# Editing a minibinder against translation initiation factor 1A

The target is translation initiation factor 1A from Thermoprotei, or possibly one domain of it.

Target sequence: MGKKRKGEEEARELVLPTEEGQVICVVTEMIGANYVKVLCMDGRERKARIPGRMRRRVWINPKDVVLLGIWEFDNSKGDVLYKYSREERKKLIEMGYLDPSLLEFEGVT

Starting binder, 64 residues: SLRRQPAIMQYLIENSPEYRRVAERNPNDEEGFKEVVRSYHRKHGGLSQEDIEDIAPSLILYLN

Predicted starting complex, target first:
């Protein structure tokens, strides 16, 4: 007999790029201890910082999918705001927020 | 909160002689940029220690 579900989580809440200056990106390269190079859904490459609060809580690696907050004063830079899980990535693709071809850039070989 | 750190960075870049001095002397001087951010906090308030530790390396990213 199955038990009742453990406490219900609000797992359906997907973080989306709802504010101006937010964009979904794929990490392409680690640069320095606290920075990444990303390729974003708008077709641009950027350098982004990983804020200390996030860096202490999550590991970010190439091919991870992130929400980026673009800096108003320099469109080539931004902040990593959120790292998507594998399940969240699937939802982003289904909803059209992520082009899966961005994940294949390294698979040229 | 969401956009506050980048807004403070922009203010420092545009208006702070302390920022300019550190950037000209050594654009990778994290402790120097931390002191720039602490000086802002002493004048204006409103920053946590975490804000200071986040903004200072971000000024380095802007310069590189």
């Amino acid at each position: 007999m199955g038990k009742k579900r453990k406490g219900e989580e609000e797992a359906r809440e997907l973080v989306l790029p709802t504010e101006e200056g937010q964009v979904i990106c794929v990490v392409t390269e680690m640069i320095g201890a606290n920075y990444v190079k990303v390729l974003c859904m708008d077709g641009r490459e950027r350098k982004a910082r990983i804020p200390g609060r996030m860096r202490r809580r999550v590991w970010i690696n190439p091919k991870d999918v992130v929400l980026l907050g673009i800096w108003e004063f320099d469109n080539s830079k931004g902040d990593v705001l959120y790292k998507y899980s594998r399940e969240e990535r699937k939802k982003l693709i289904e909803m059209g927020y992520l082009d899966p071809s961005l994940l294949e850039f390294e698979g040229v070989t | 909160s969401l956009r506050r750190q980048p807004a403070i960075m922009q203010y420092l870049i545009e208006n702070s002689p302390e920022y300019r001095r550190v950037a000209e002397r050594n654009p990778n001087d994290e402790e120097g940029f931390k002191e720039v951010v602490r000086s802002y906090h002493r004048k204006h308030g409103g920053l946590s220690q975490e804000d200071i530790e986040d903004i200072a390396p971000s000024l380095i990213l802007y310069l590189n």

The target site combines aromatic residues (Y35, W71, F73) with basic ones (K47, R49, R53, R55, R56, K77). The binder meets it through helix 1, near its N-terminus, and helix 4, near its C-terminus. All structures and outcomes here are computed, and none has been tested experimentally.

## Q10N, I13L, E50A

In the starting binder, Q10 and I13 rest against target F73, while E50 forms a salt bridge with target R53. For binding, these edits are predicted to be harmful. The variant has no reliable pose, so contacts cannot explain the loss.

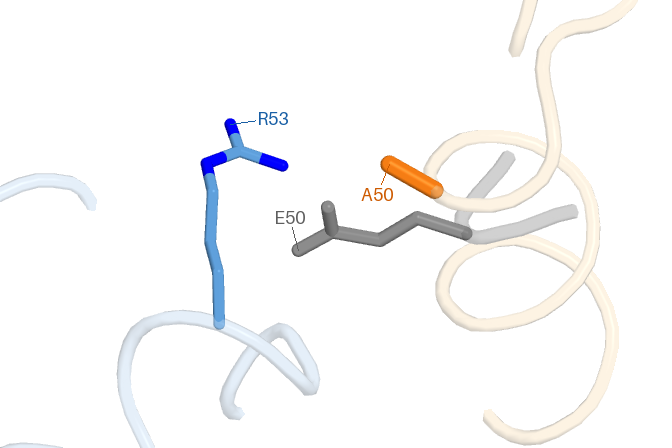
E50A beside target R53, with the old side chain gray, the new one orange and the target blue. These views use one predicted model apiece and draw its polar contacts as dashes; the text follows the consensus of the predictions, so the two can differ.

## R3L, P6Y, E50D

Binder R3 and P6 only graze the target, and E50 pairs with target R53. The modelled hold is about as tight as before. Y6 lies against target W71 and F73 and hydrogen-bonds to D79, the shorter D50 pairs with target R56, and L3 stays peripheral. The starting design remains the current lead.

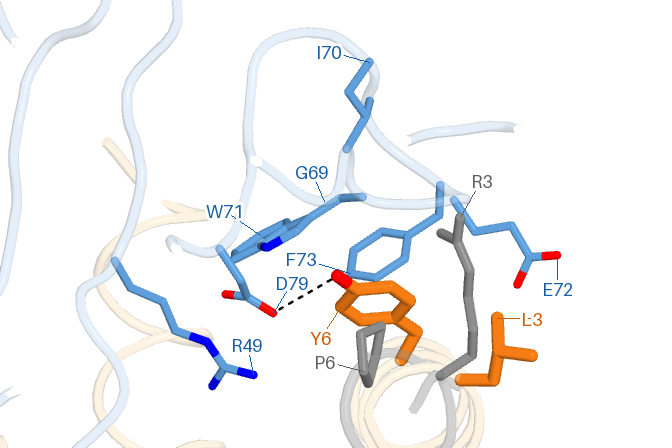
P6Y and R3L near target W71, E72, F73 and D79.

## P6A, L61Q

Binder P6 makes little contact, whereas L61 nestles among target Y35, R49, W71 and K77. Bearing these edits, the binder is predicted to bind less strongly. No dependable pose emerges; a polar amide may suit this patch of rings and long side chains poorly.

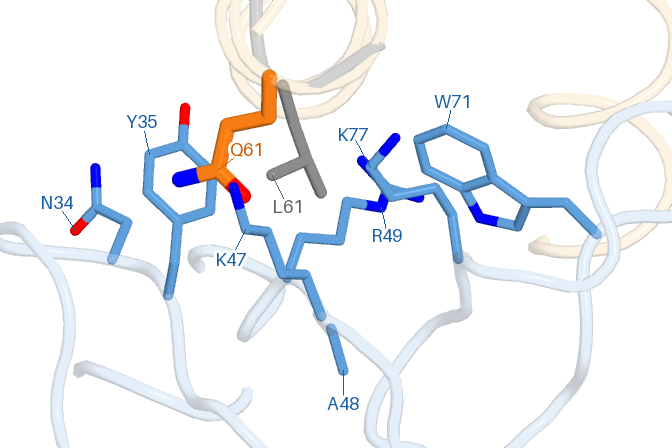
L61Q, laid onto the earlier design's pose, among target Y35, R49, W71 and K77.

## I13F, S58Y

Binder I13 touches target F73, and S58 hydrogen-bonds to target R49. Compared with the current lead, the pair is predicted to reduce affinity. The pose is uncertain, so crowding by either new ring is only a possibility.

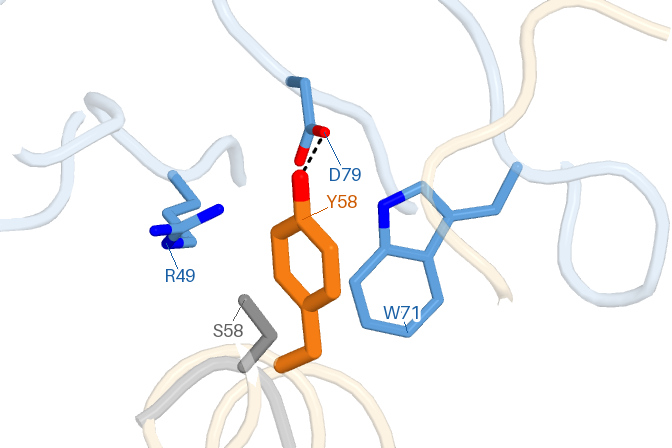
S58Y near target R49, W71 and D79.

## Q5Y, E50S, P57K

Binder Q5 hydrogen-bonds to target R49, E50 pairs with target R53, and the P57 backbone bonds to target Y35. The computed effect on binding is harmful. The variant cannot be placed reliably, though removing an acid and adding a lysine plausibly suits this basic site poorly.

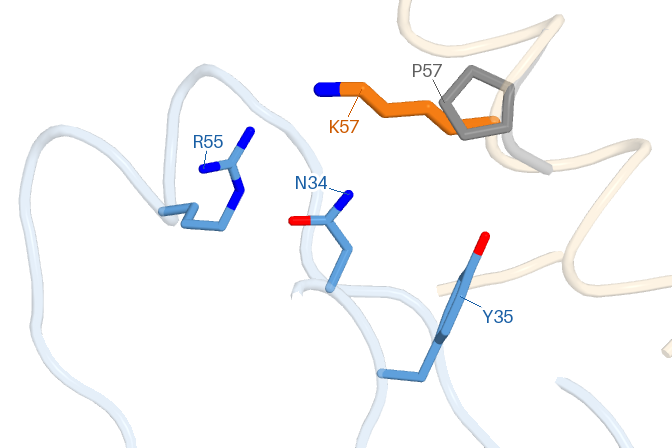
P57K, laid onto the earlier design's pose, near target N34, Y35 and R55.

## Q5H, S58G

Binder Q5 and S58 hydrogen-bond to target R49 from different helices. The predicted hold becomes far tighter, and this variant is now the current lead.

H5 keeps the bond and also lies against R49, while G58 hardly reaches the target. Binder L2, P6 and P57 gain packing with target P51, F73 and Y35 respectively, although Y62 loses its contact with target W71. Removing the serine side chain may let the helices settle closer, but neither edit is tested alone.

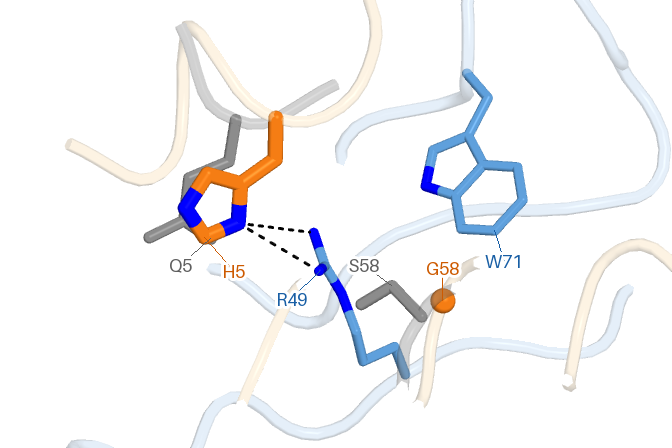
S58G and Q5H beside target R49 and W71.

## P6L, I13M, P57A

Binder P6 and I13 touch target F73, while P57 meets target Y35 through packing and a backbone hydrogen bond. With these edits, the binder is predicted to bind more strongly, and all three join the current lead.

L6 covers both target W71 and F73, M13 and A57 preserve the earlier contacts, and binder L2 shifts to target G69 and D79. Wider hydrophobic coverage may help, as may replacing prolines with residues that favor helices.

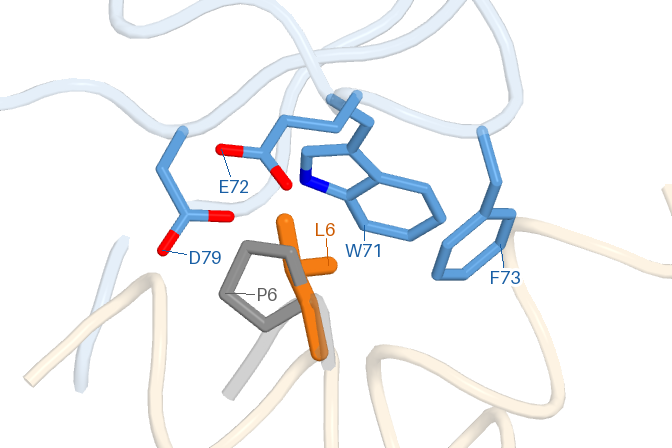
P6L beside target W71, E72, F73 and D79.

## Q10E, M13I, A57K

Binder Q10 and M13 lean on target F73, and A57 on target Y35. Against the current lead, the edits are predicted to reduce affinity sharply. None of the three positions keeps a stable contact. Repulsion between K57 and the basic site is one plausible cause, consistent with the earlier variant containing P57K.

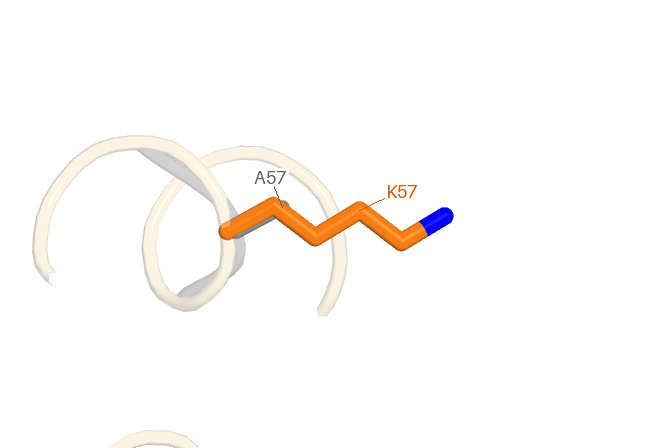
A57K, with the old binder laid onto the new pose and no target residue close enough to draw.

## L61V, Y62N

Binder L61 contacts target Y35, K47, A48, R49, W71 and K77, and Y62 contacts target W71, F73 and D74. For binding, the pair is predicted to be very harmful. V61 no longer reaches target A48, and N62 retains only W71. The smaller side chains probably leave this surface underfilled.

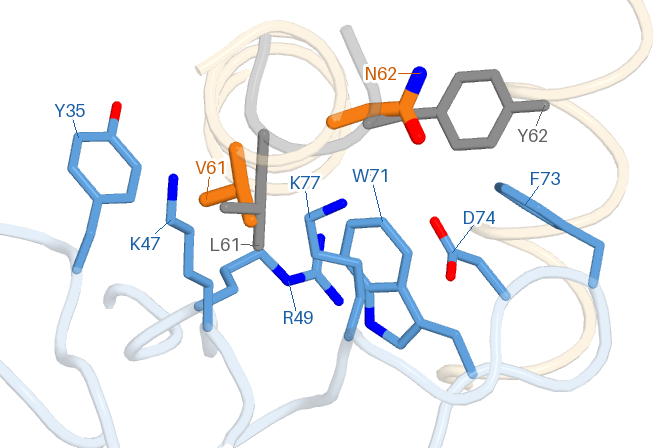
L61V and Y62N near target Y35, R49, W71, F73 and D74.

## E50Q, D54H, L61F

Binder E50 pairs with target R56, D54 hydrogen-bonds to the target G52 backbone, and L61 sits between target Y35 and W71. The computed hold is far looser. Q50 loses the salt bridge, and H54 the G52 bond. F61 keeps leucine's neighbors, but binder A57 comes off target Y35. Lost negative charge and added bulk could both contribute.

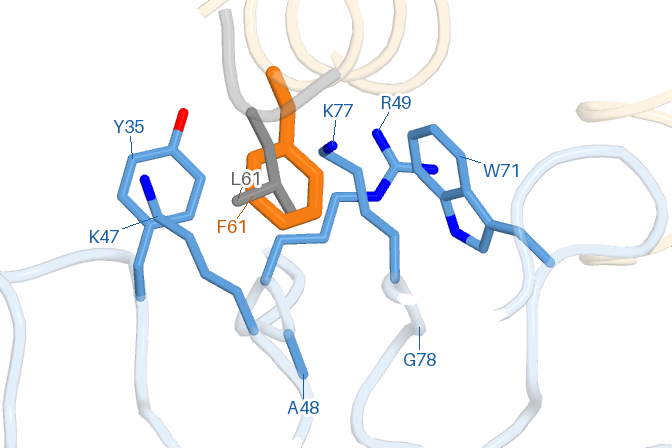
L61F among target Y35, K47, R49, W71 and K77.

## L6P, L61V, N64T

Binder L6 covers target W71 and F73, L61 spans the patch around target A48, and the backbone of loop residue N64 bonds to target K47. So edited, the binder is expected to bind much less strongly. T64 keeps its bond, but P6 loses target W71 and V61 loses target A48, suggesting thinner packing from both helices.

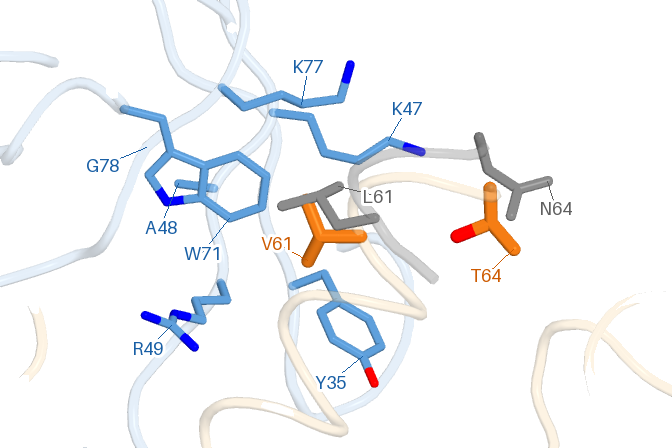
L61V and N64T near target Y35, K47, A48 and W71.

## L6Y, D54A

Binder L6 rests on target W71 and F73; D54 touches target P51 and bonds to the G52 backbone. Relative to the current lead, predicted affinity falls steeply. Y6 adds a hydrogen bond to target D79, while A54 keeps only its backbone bond to target R49. Since Y6 appeared earlier in a neutral variant, losing the aspartate is the likelier cause.

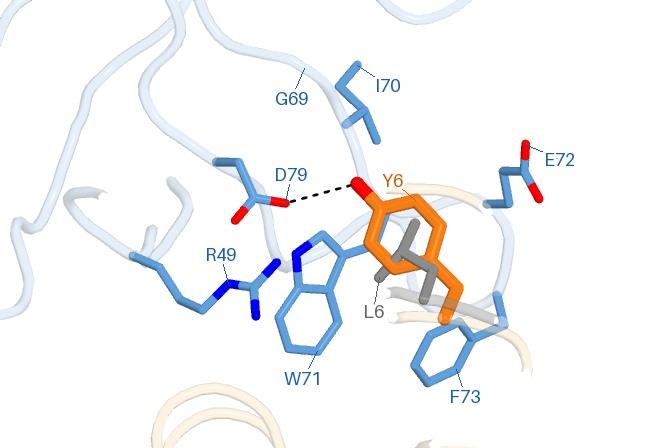
L6Y beside target W71, E72, F73 and D79.

## M9F, L61F, N64S

Binder M9 touches target W71 and F73, L61 adjoins target Y35, and N64 bonds to target K47. The modelled effect on binding is very harmful. F9 adds contact with target R49, but S64 disengages, and binder A57 again loses its packing on Y35. The larger rings may prop the binder away from the surface.

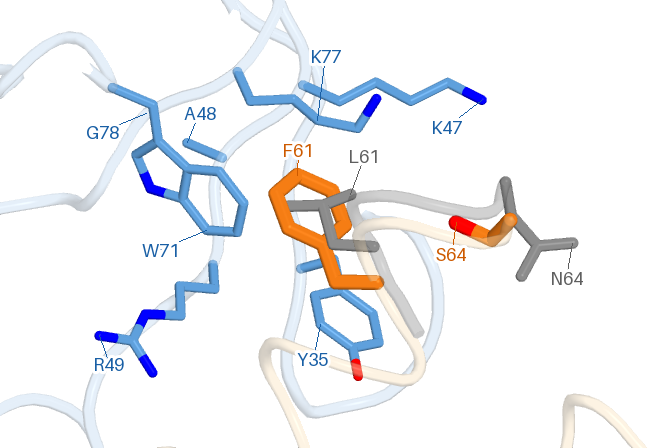
L61F and N64S near target Y35, K47, W71 and K77.

## H5E, L6M

Binder H5 hydrogen-bonds to target R49, and L6 lies across target W71 and F73. The predicted hold is looser. E5 makes a salt bridge with R49 and M6 keeps both rings, so the local contacts do not explain the result. Elsewhere, packing on target G69 and G52 is lost.

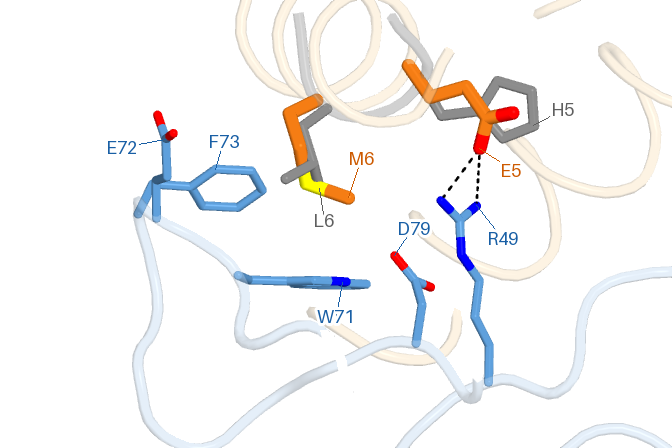
L6M and H5E near target R49, W71 and F73.

## Q10E, A57E

Binder Q10 touches target F73, and A57 touches target Y35. Carrying both glutamates, the binder is predicted to bind with roughly unchanged strength, and the current lead stays. E10 keeps F73, while E57 adds contact with target N34 and a salt bridge with R55. This tolerance supports the idea that charge was the trouble with lysine at position 57.

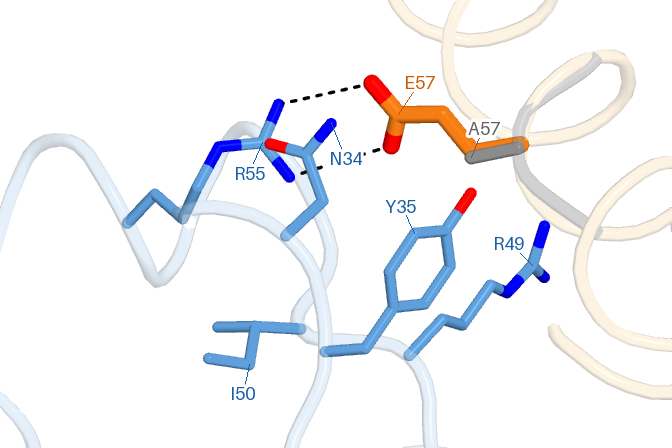
A57E beside target N34, Y35 and R55.

## M13V, L61A

Binder M13 reaches target F73, and L61 fills the patch between target Y35 and W71. Compared with the current lead, the edits are predicted to reduce affinity greatly. V13 has no lasting contact, and A61 touches only Y35. Both side chains appear too short to maintain the packing.

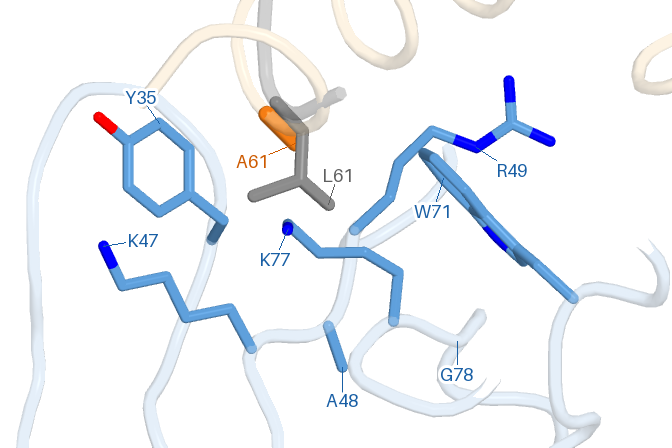
L61A among target Y35, K47, R49, W71 and K77.

## G58S, L61F

Binder G58 skims target R49 and W71, both of which L61 also contacts. For binding, the pair is predicted to be harmful. S58 bonds to R49 and touches W71, and F61 retains leucine's partners, but binder H5 loses its R49 bond. Serine may compete with histidine for that arginine, though phenylalanine could also be responsible.

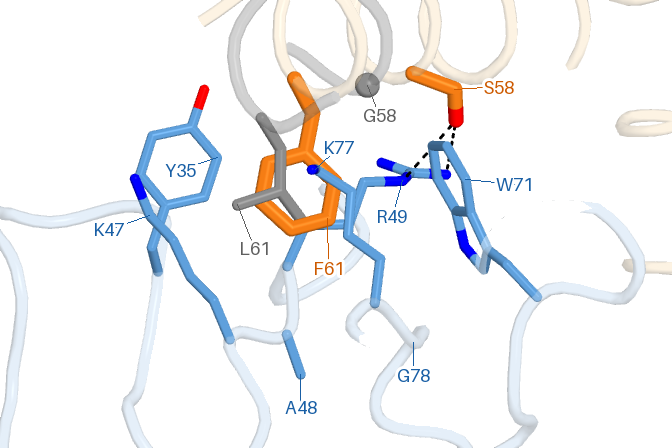
L61F and G58S near target Y35, R49, W71 and K77.

## The final design and what the target favors

The best design carries Q5H, P6L, I13M, P57A and S58G, and is predicted to bind far better than the start.

Final sequence: SLRRHLAIMQYLMENSPEYRRVAERNPNDEEGFKEVVRSYHRKHGGLSQEDIEDIAAGLILYLN

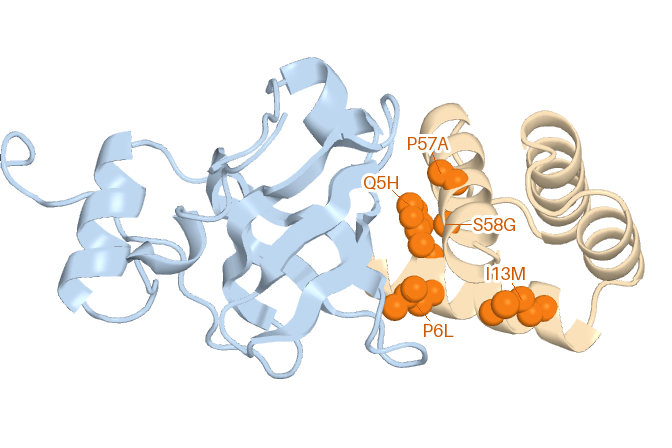
The whole final complex, with the target pale blue, the binder pale orange and side chains that differ from the start as orange spheres.

Because the edits always come in groups, preferences at single positions are inferences. The predictions favor a largely hydrophobic binder face over target W71 and F73, built from L6, M9, M13 and Y62. They also favor leucine at binder position 61, between target Y35 and W71: every variant with a smaller, polar or aromatic residue there fares worse.

Around target R49, the favored binder combination is H5 with G58. Along the target's basic helix, the predictions support keeping binder E50 for its salt bridge and D54 for its bond to the target G52 backbone. Binder position 57 accommodates alanine or glutamate against target Y35, while lysine is best avoided. Extra rings and salt bridges do not by themselves improve predicted binding; a close fit that preserves the existing contacts appears to matter more.